The target is a GyrI-like small molecule binding domain-containing protein from Bacillota. Its site is largely helical, with adjoining loops, and mixes aromatic side chains with charged ones.

Target sequence: MYFRYHVNYDSPKTGQPVGLFVAVWHLVGKCLTEEETQEYWKNRKYFEEALPIPPFYSDGNTIGAVTWFKNNDKTSKLVNKLEFYFRMLKKYNVSVEVTETDSPGKIIYEDDYQVGVVASDIEK

Starting binder, an 85-residue minibinder: SSRREKERRVLEMLKSDNLSPSDFAEIAYLIVTNGLDSSLFKKLLRKLRKQFGGSGGKKANQIMGRFFGDDDVFLVFIRALRKSQ

Backbone model:
Amino acid sequence: MYFRYHVNYDSPKTGQPVGLFVAVWHLVGKCLTEEETQEYWKNRKYFEEALPIPPFYSDGNTIGAVTWFKNNDKTSKLVNKLEFYFRMLKKYNVSVEVTETDSPGKIIYEDDYQVGVVASDIEK
Amino acid sequence: SSRREKERRVLEMLKSDNLSPSDFAEIAYLIVTNGLDSSLFKKLLRKLRKQFGGSGGKKANQIMGRFFGDDDVFLVFIRALRKSQ
Repeated sequence: MYFRYHVNYDSPKTGQPVGLFVAVWHLVGKCLTEEETQEYWKNRKYFEEALPIPPFYSDGNTIGAVTWFKNNDKTSKLVNKLEFYFRMLKKYNVSVEVTETDSPGKIIYEDDYQVGVVASDIEK
Repeated sequence: SSRREKERRVLEMLKSDNLSPSDFAEIAYLIVTNGLDSSLFKKLLRKLRKQFGGSGGKKANQIMGRFFGDDDVFLVFIRALRKSQ
């Protein structure tokens, strides 16, 4: 079982709904106060250390992959740390959704926390 | 806060001997969005090369892509870090 937090508008790069991290980044410099922006950078630094960053980002994610959380104890602890992101999206009236599935797409990257997937065009 | 306050903050952050990739991204954000002096950009590039060497650009790109998505401004800035040699 995999899950993904996302908003209701798409990334032109991936063709998928924008994820939680990028959605809050879209608020920086537009809506966030200076204090909220400082808190943004602190939270980003935390996740940089706590959540592995898939290598497909090193070339700008040209394959258009998105990540999905695995449903396990390690990710349960990380989800509790996402409070800032949910709070900013709620305050600034950006709807957040969660999608759960056993079949998120073609898995091209995996670690203990997440899978990176591209669209699975073919199989039933 | 003023441009001078943002410049002062950038210079203070650049004093650290052990900046994280997120710290470099924050400094780049402050320089770009506030139109700060290009000498700060040169200091940032020198610091990045000192801390990460030749592979620092790829590490920075990984972090930028995860959190900034399609925002090309920072990706262009970070890629320039490896070319400024």

All structures and binding effects here are predicted by computer, not measured. Each variant is built on and compared with the template, the best design so far.

Problem: Is complex formation predicted to be favoured or disfavoured by E26->R in the binder's helix 2?

Solution: Strongly disfavoured. E26 lies against target W41, and with arginine no reliable pose emerges. The longer side chain or reversed charge may be responsible.

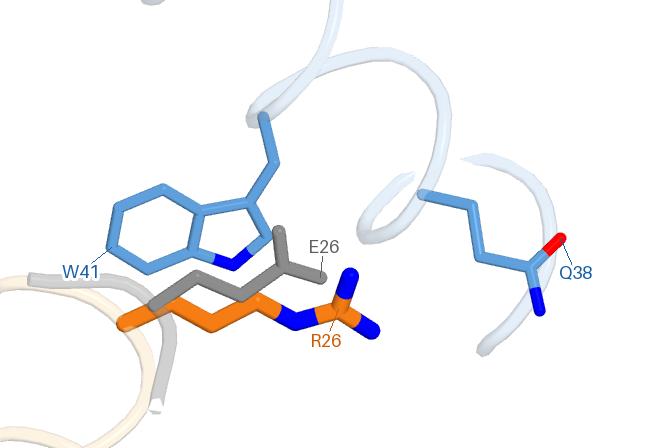
E26->R near target Q38 and W41, with the old side chain gray, the new one orange and target residues blue. Here and below, any dashes link polar atoms that lie close in one sampled model; the text counts only contacts that most of the models share.

Problem: Categorise K58->R, in binder helix 4, by its predicted effect: affinity-enhancing, affinity-reducing or affinity-neutral.

Solution: Affinity-neutral. Lysine and arginine both just graze target S58, so this exchange of positive side chains changes little. The template stays.

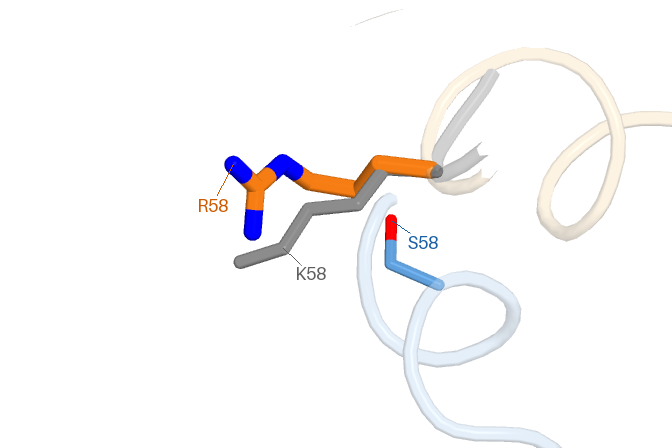
K58->R beside target S58.

Problem: Does F74->R, in binder helix 5, strengthen the modelled hold on the target?

Solution: No, predicted binding stays roughly where it was. Neither side chain keeps a lasting target contact. Binder R66 trades a hydrogen bond to target Q114 for bonds to the backbone of F47 and L51, without net benefit.

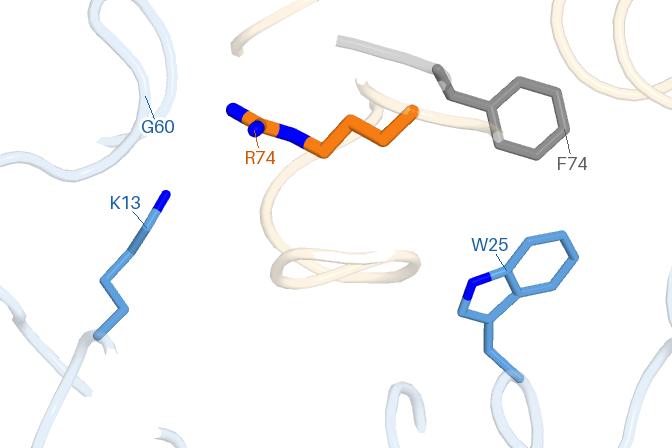
F74->R with target K13, W25 and G60.

Problem: Would G65->E in binder helix 4, together with D71->I in the following loop, tighten or loosen the predicted grip?

Solution: Loosen it. Where glycine only brushed target Y57, E65 forms a salt bridge with K13 and rests on Y57, G60 and N61. Isoleucine, however, gives up D71's hydrogen bond and packing with target W25. That loss may outweigh the gain, though neither replacement is tested alone.

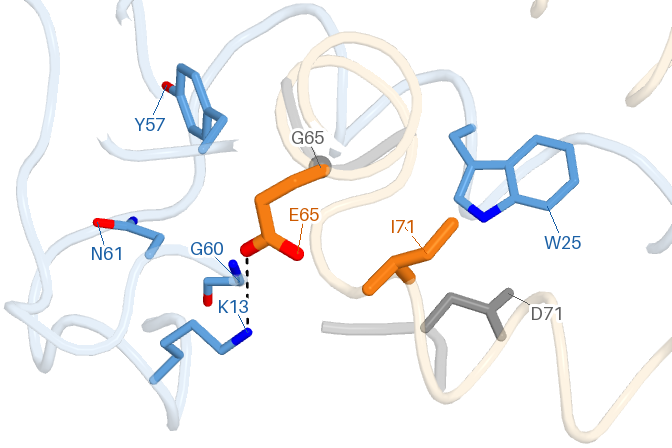
G65->E and D71->I with target K13, W25, Y57, G60 and N61.

Problem: With E26->Q and, in helix 4, N61->F, would the binder be expected to hold the target more firmly?

Solution: No, far less firmly. In the template, E26 meets target W41 and N61 meets target S58. The variant has no dependable pose, and removing a charge cannot be separated from adding a bulky ring.

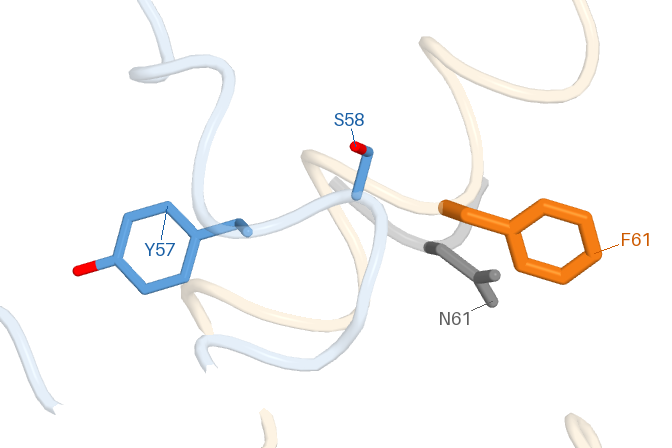
N61->F near target Y57 and S58.

Problem: Which better describes the prediction for F67->Q in binder helix 4: a stronger binder than the template, or a weaker one?

Solution: A weaker one. F67 nestles against target F21, R44 and F47, and with glutamine the placement becomes uncertain. A polar amide is probably a poor substitute for a ring among these aromatic neighbours.

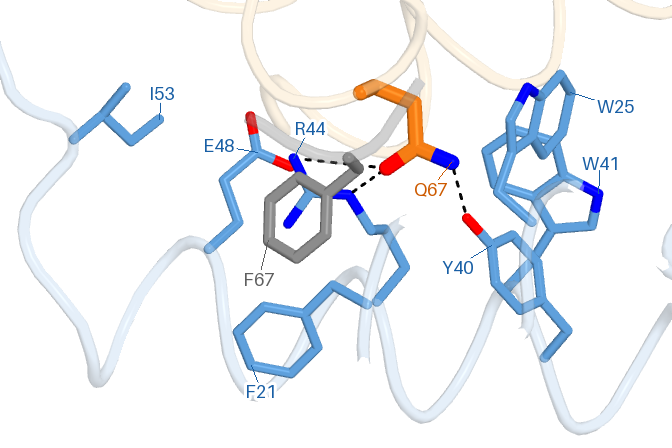
F67->Q amid target F21, W25, Y40, W41, R44, E48 and I53.

Problem: Does the model favour or disfavour complex formation after S22->D in binder helix 2?

Solution: It disfavours it heavily. S22 touches target K45 and hydrogen-bonds to E48 through both backbone and hydroxyl. Aspartate yields no trustworthy pose, plausibly because it replaces a hydrogen-bond donor with a negative charge that repels E48.

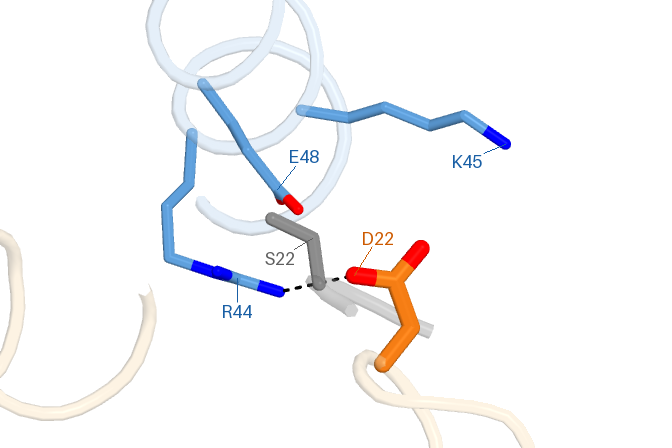
S22->D near target R44, K45 and E48.

Problem: Is the binder's F67->I predicted to be affinity-enhancing, affinity-reducing or affinity-neutral?

Solution: Affinity-reducing. Isoleucine makes a backbone hydrogen bond to target R44 but loses the ring's packing on F21, R44 and F47. Binder R66 also lets go of target Q114, and binder F68 of W41. Hydrophobicity alone seems insufficient here without phenylalanine's reach and flat face.

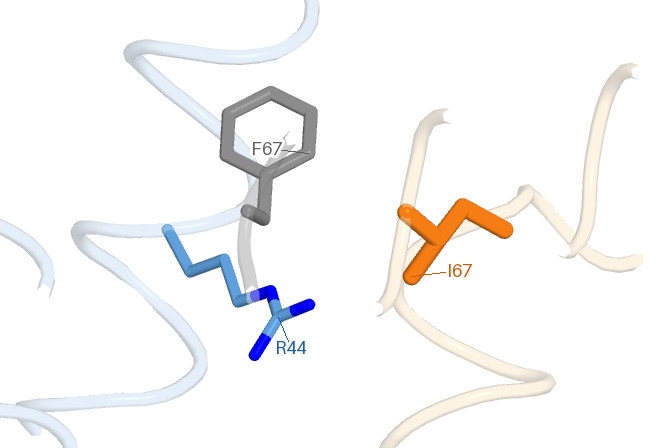
F67->I beside target R44, with the old binder laid onto the new pose.

Problem: Do R9->I in binder helix 1 and R79->T in helix 5 together strengthen predicted binding?

Solution: No, it gets much weaker, and no convincing pose remains. R9 scarcely reaches target Q38 and R79 has no stable target partner, so the contacts do not explain this result.

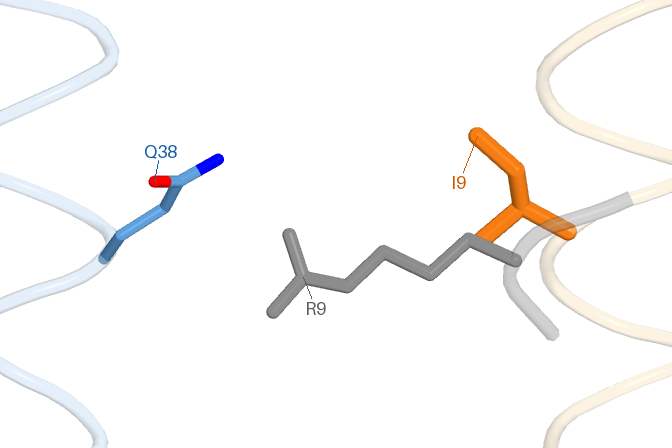
R9->I near target Q38.

Problem: Would the binder replacements S1->A and E26->D tighten or loosen the computed grip?

Solution: Loosen it greatly, leaving the pose unresolved. S1 hydrogen-bonds to target E34 through its backbone and its hydroxyl, which alanine lacks. Aspartate keeps E26's charge but has less reach toward target W41. Either change could matter.

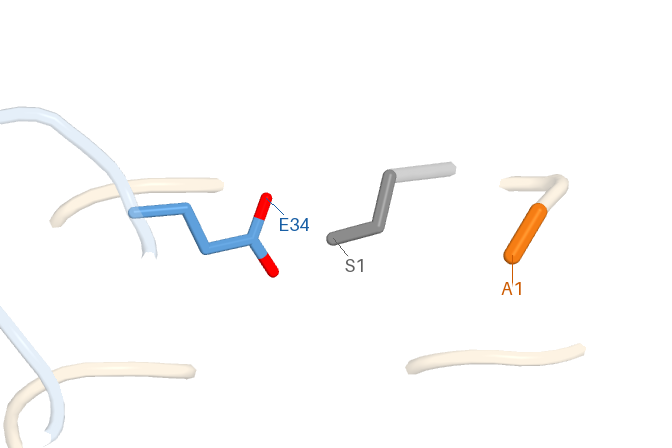
S1->A near target E34, with the variant laid onto the earlier design's pose.

Problem: Given R66->E in helix 4, would the modelled binder hold on more firmly?

Solution: No, less firmly. R66 stretches across target F21, L51 and Y57 and hydrogen-bonds to Q114 and the backbone of P52. Glutamate, which gives no reliable pose, is shorter and cannot donate those bonds, a likely reason for the decline.

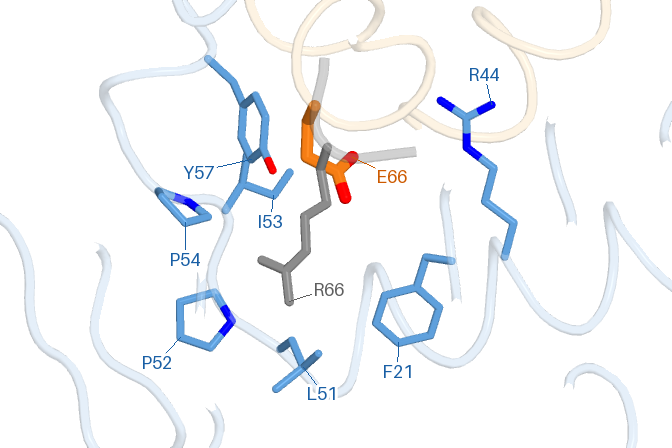
R66->E among target F21, R44, L51, P52, I53, P54 and Y57.

Problem: Is the S22->T variant predicted to be a stronger binder than the template, or a weaker one?

Solution: A stronger binder. Threonine preserves both hydrogen bonds to target E48 and extends the packing from K45 to W41 and R44. Unlike aspartate, it keeps a hydroxyl, and its extra methyl group appears to fill nearby space. This variant becomes the template.

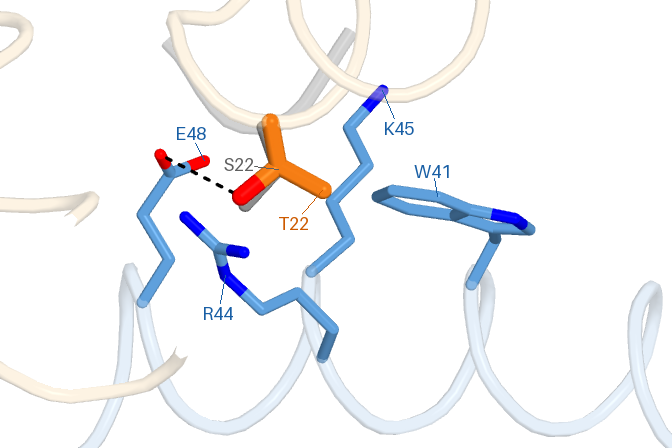
S22->T with target W41, R44, K45 and E48.

Problem: Is computed complex formation favoured or disfavoured by I63->Q in binder helix 4?

Solution: Favoured. Glutamine retains isoleucine's packing on target E48 and I53, and although a backbone hydrogen bond to R44 goes, its amide bonds to the backbone of E48. Binder Q62 gains contact with target P55, and binder R66 adds bonds to the backbone of F47 and L51. A side chain that both packs and donates seems to suit this spot, and Q63 joins T22 in the template.

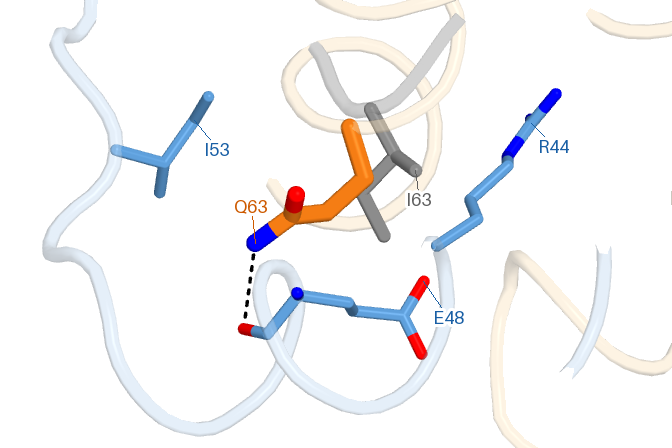
I63->Q with target R44, E48 and I53.

Problem: Categorise the binder's Q63->F as enhancing, reducing or neutral for predicted affinity.

Solution: Affinity-reducing. Phenylalanine still lies on target E48 and I53 but cannot bond to E48's backbone. Some hydrogen bonds appear elsewhere, while binder Y29, Q62 and R66 lose contacts with target T37, P55 and F47, respectively. As with isoleucine, packing alone appears to offer less than the amide does, so Q63 stays.

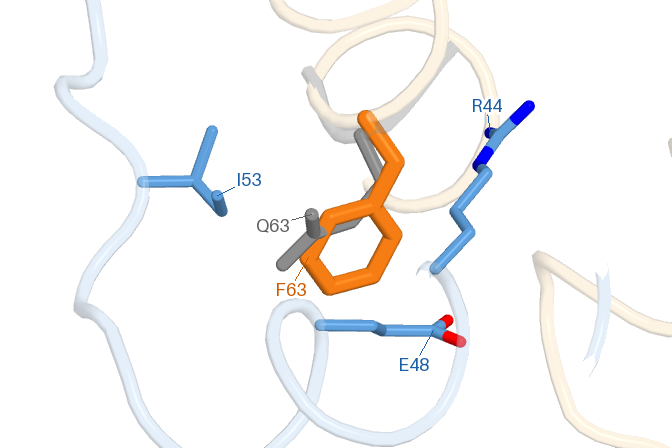
Q63->F with target R44, E48 and I53.

Problem: Does E26->D, paired with Q62->F in helix 4, strengthen the binder's expected hold?

Solution: No, predicted binding is far weaker, with no settled pose. In the template, Q62 fits against target I53, P55, Y57 and S58, and E26 against W41. E26->D recurs from an earlier, much weaker pair, which casts suspicion on it without clearing the phenylalanine.

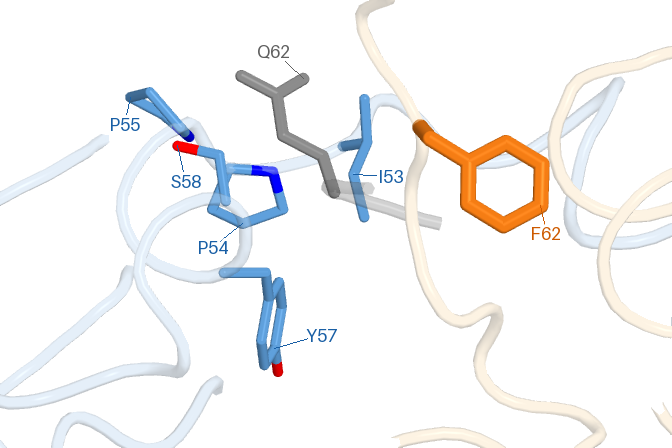
Q62->F near target I53, P54, P55, Y57 and S58, with the variant laid onto the earlier design's pose.

Problem: Would the binder's N61->I tighten or loosen the modelled grip?

Solution: Loosen it. Both side chains touch target S58, and binder F68 gains contact with W41. But binder T22 loses a hydrogen bond to target R44, Y29 leaves T37 and Q62 leaves P55. The branched, nonpolar residue may shift how the binder sits.

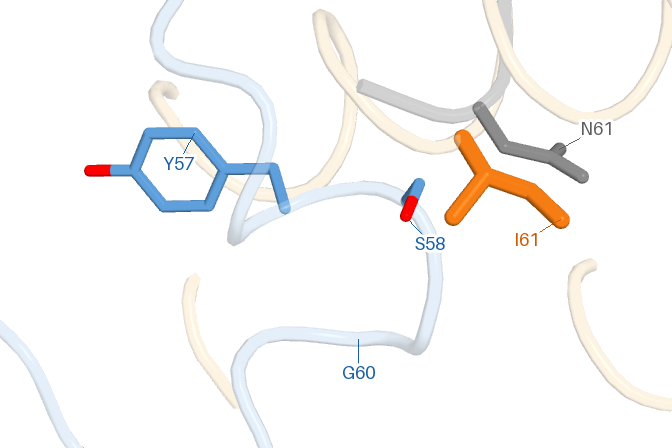
N61->I near target Y57, S58 and G60.

Problem: If helix 4 carried G65->H and F68->G, would the binder be predicted to hold on more firmly?

Solution: Yes, more firmly. H65 settles on target Y57, which glycine hardly reached, and on G60. G68 gives up the ring's packing on target W25 and R44 and only skims V22 and W25. Meanwhile binder D72 gains a salt bridge with R44, D71 a backbone hydrogen bond to W25, and N61 a bond to the backbone of S58. Binder T22, Q62 and D70 lose interactions with target R44, P55 and K13, respectively.

Removing the ring may let the acidic loop approach the target, but neither replacement can be credited separately. Both enter the template.

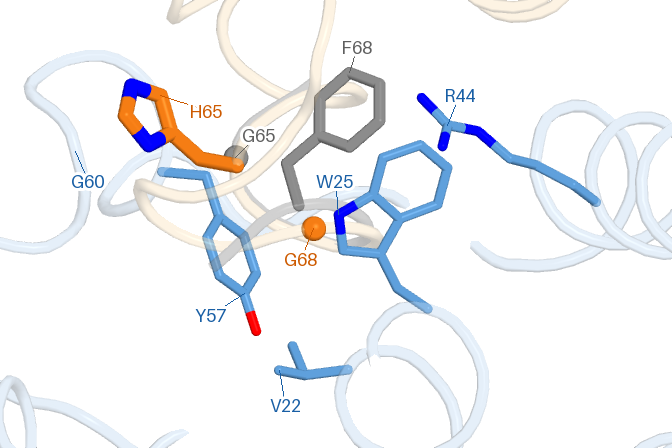
G65->H and F68->G with target V22, W25, R44, Y57 and G60.

Problem: Which better describes the variant with E26->W and F67->E: a stronger predicted binder than the template, or a weaker one?

Solution: A much weaker one, with no credible pose. Tryptophan adds bulk where E26 meets target W41, and glutamate puts a charge where F67 contacts target F21, R44, F47 and E48. Both positions have been sensitive to single replacements, so both may contribute.

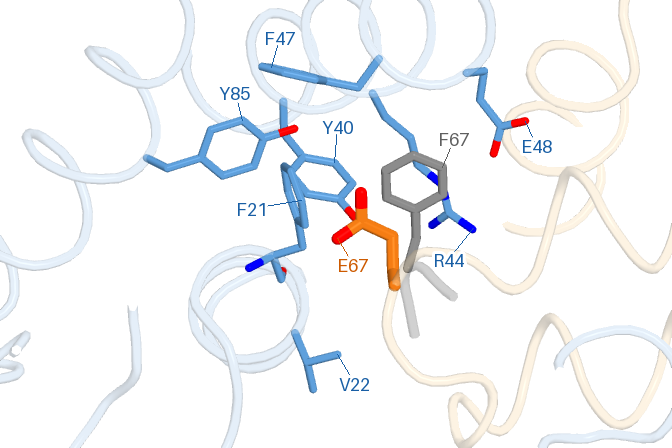
F67->E amid target F21, V22, Y40, R44, F47, E48 and Y85.

The best design carries S22->T, I63->Q, G65->H and F68->G. Its interface is modelled with confidence, and it is predicted to bind far better than the starting design.

Final binder: SSRREKERRVLEMLKSDNLSPTDFAEIAYLIVTNGLDSSLFKKLLRKLRKQFGGSGGKKANQQMHRFGGDDDVFLVFIRALRKSQ

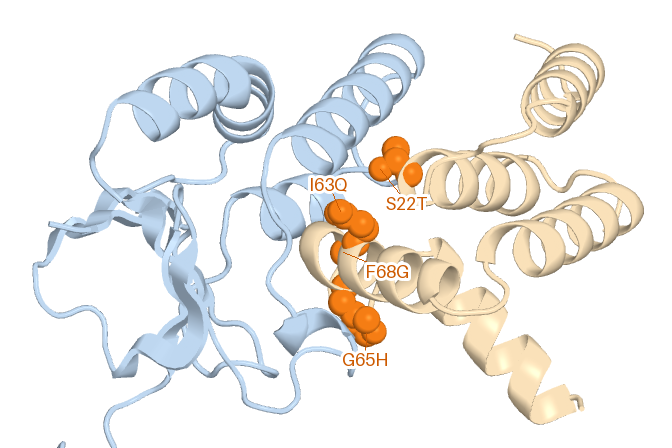
The final complex, with the target pale blue, the binder pale orange and side chains that differ from the start as orange spheres.

The predictions favour a binder that grips this target mainly with helices 2 and 4. On helix 2, position 22 suits a small hydroxyl side chain, preferably threonine, that bonds to target E48 and packs on R44 and K45. Binder A25, E26 and Y29 cover target W41. Glutamate is the safest choice at 26, since every variant altering it fares far worse, though only arginine is tested alone.

On helix 4, the predictions favour asparagine at 61, glutamine at 63 to reach target E48's backbone, arginine at 66 to bond to the backbone of F47, L51 and P52, and phenylalanine at 67 against F21 and F47. Histidine at 65 and glycine at 68 are favoured as a pair. In the loop that follows, binder D70 and D72 pair with target K13 and R44, while D71 bonds to W25.

The predictions argue against negative charge at binder positions 22 and 66, loss of the ring at 67, and hydrophobic replacements at 61 and 63. Arginine at 58 or 74 brings no predicted gain.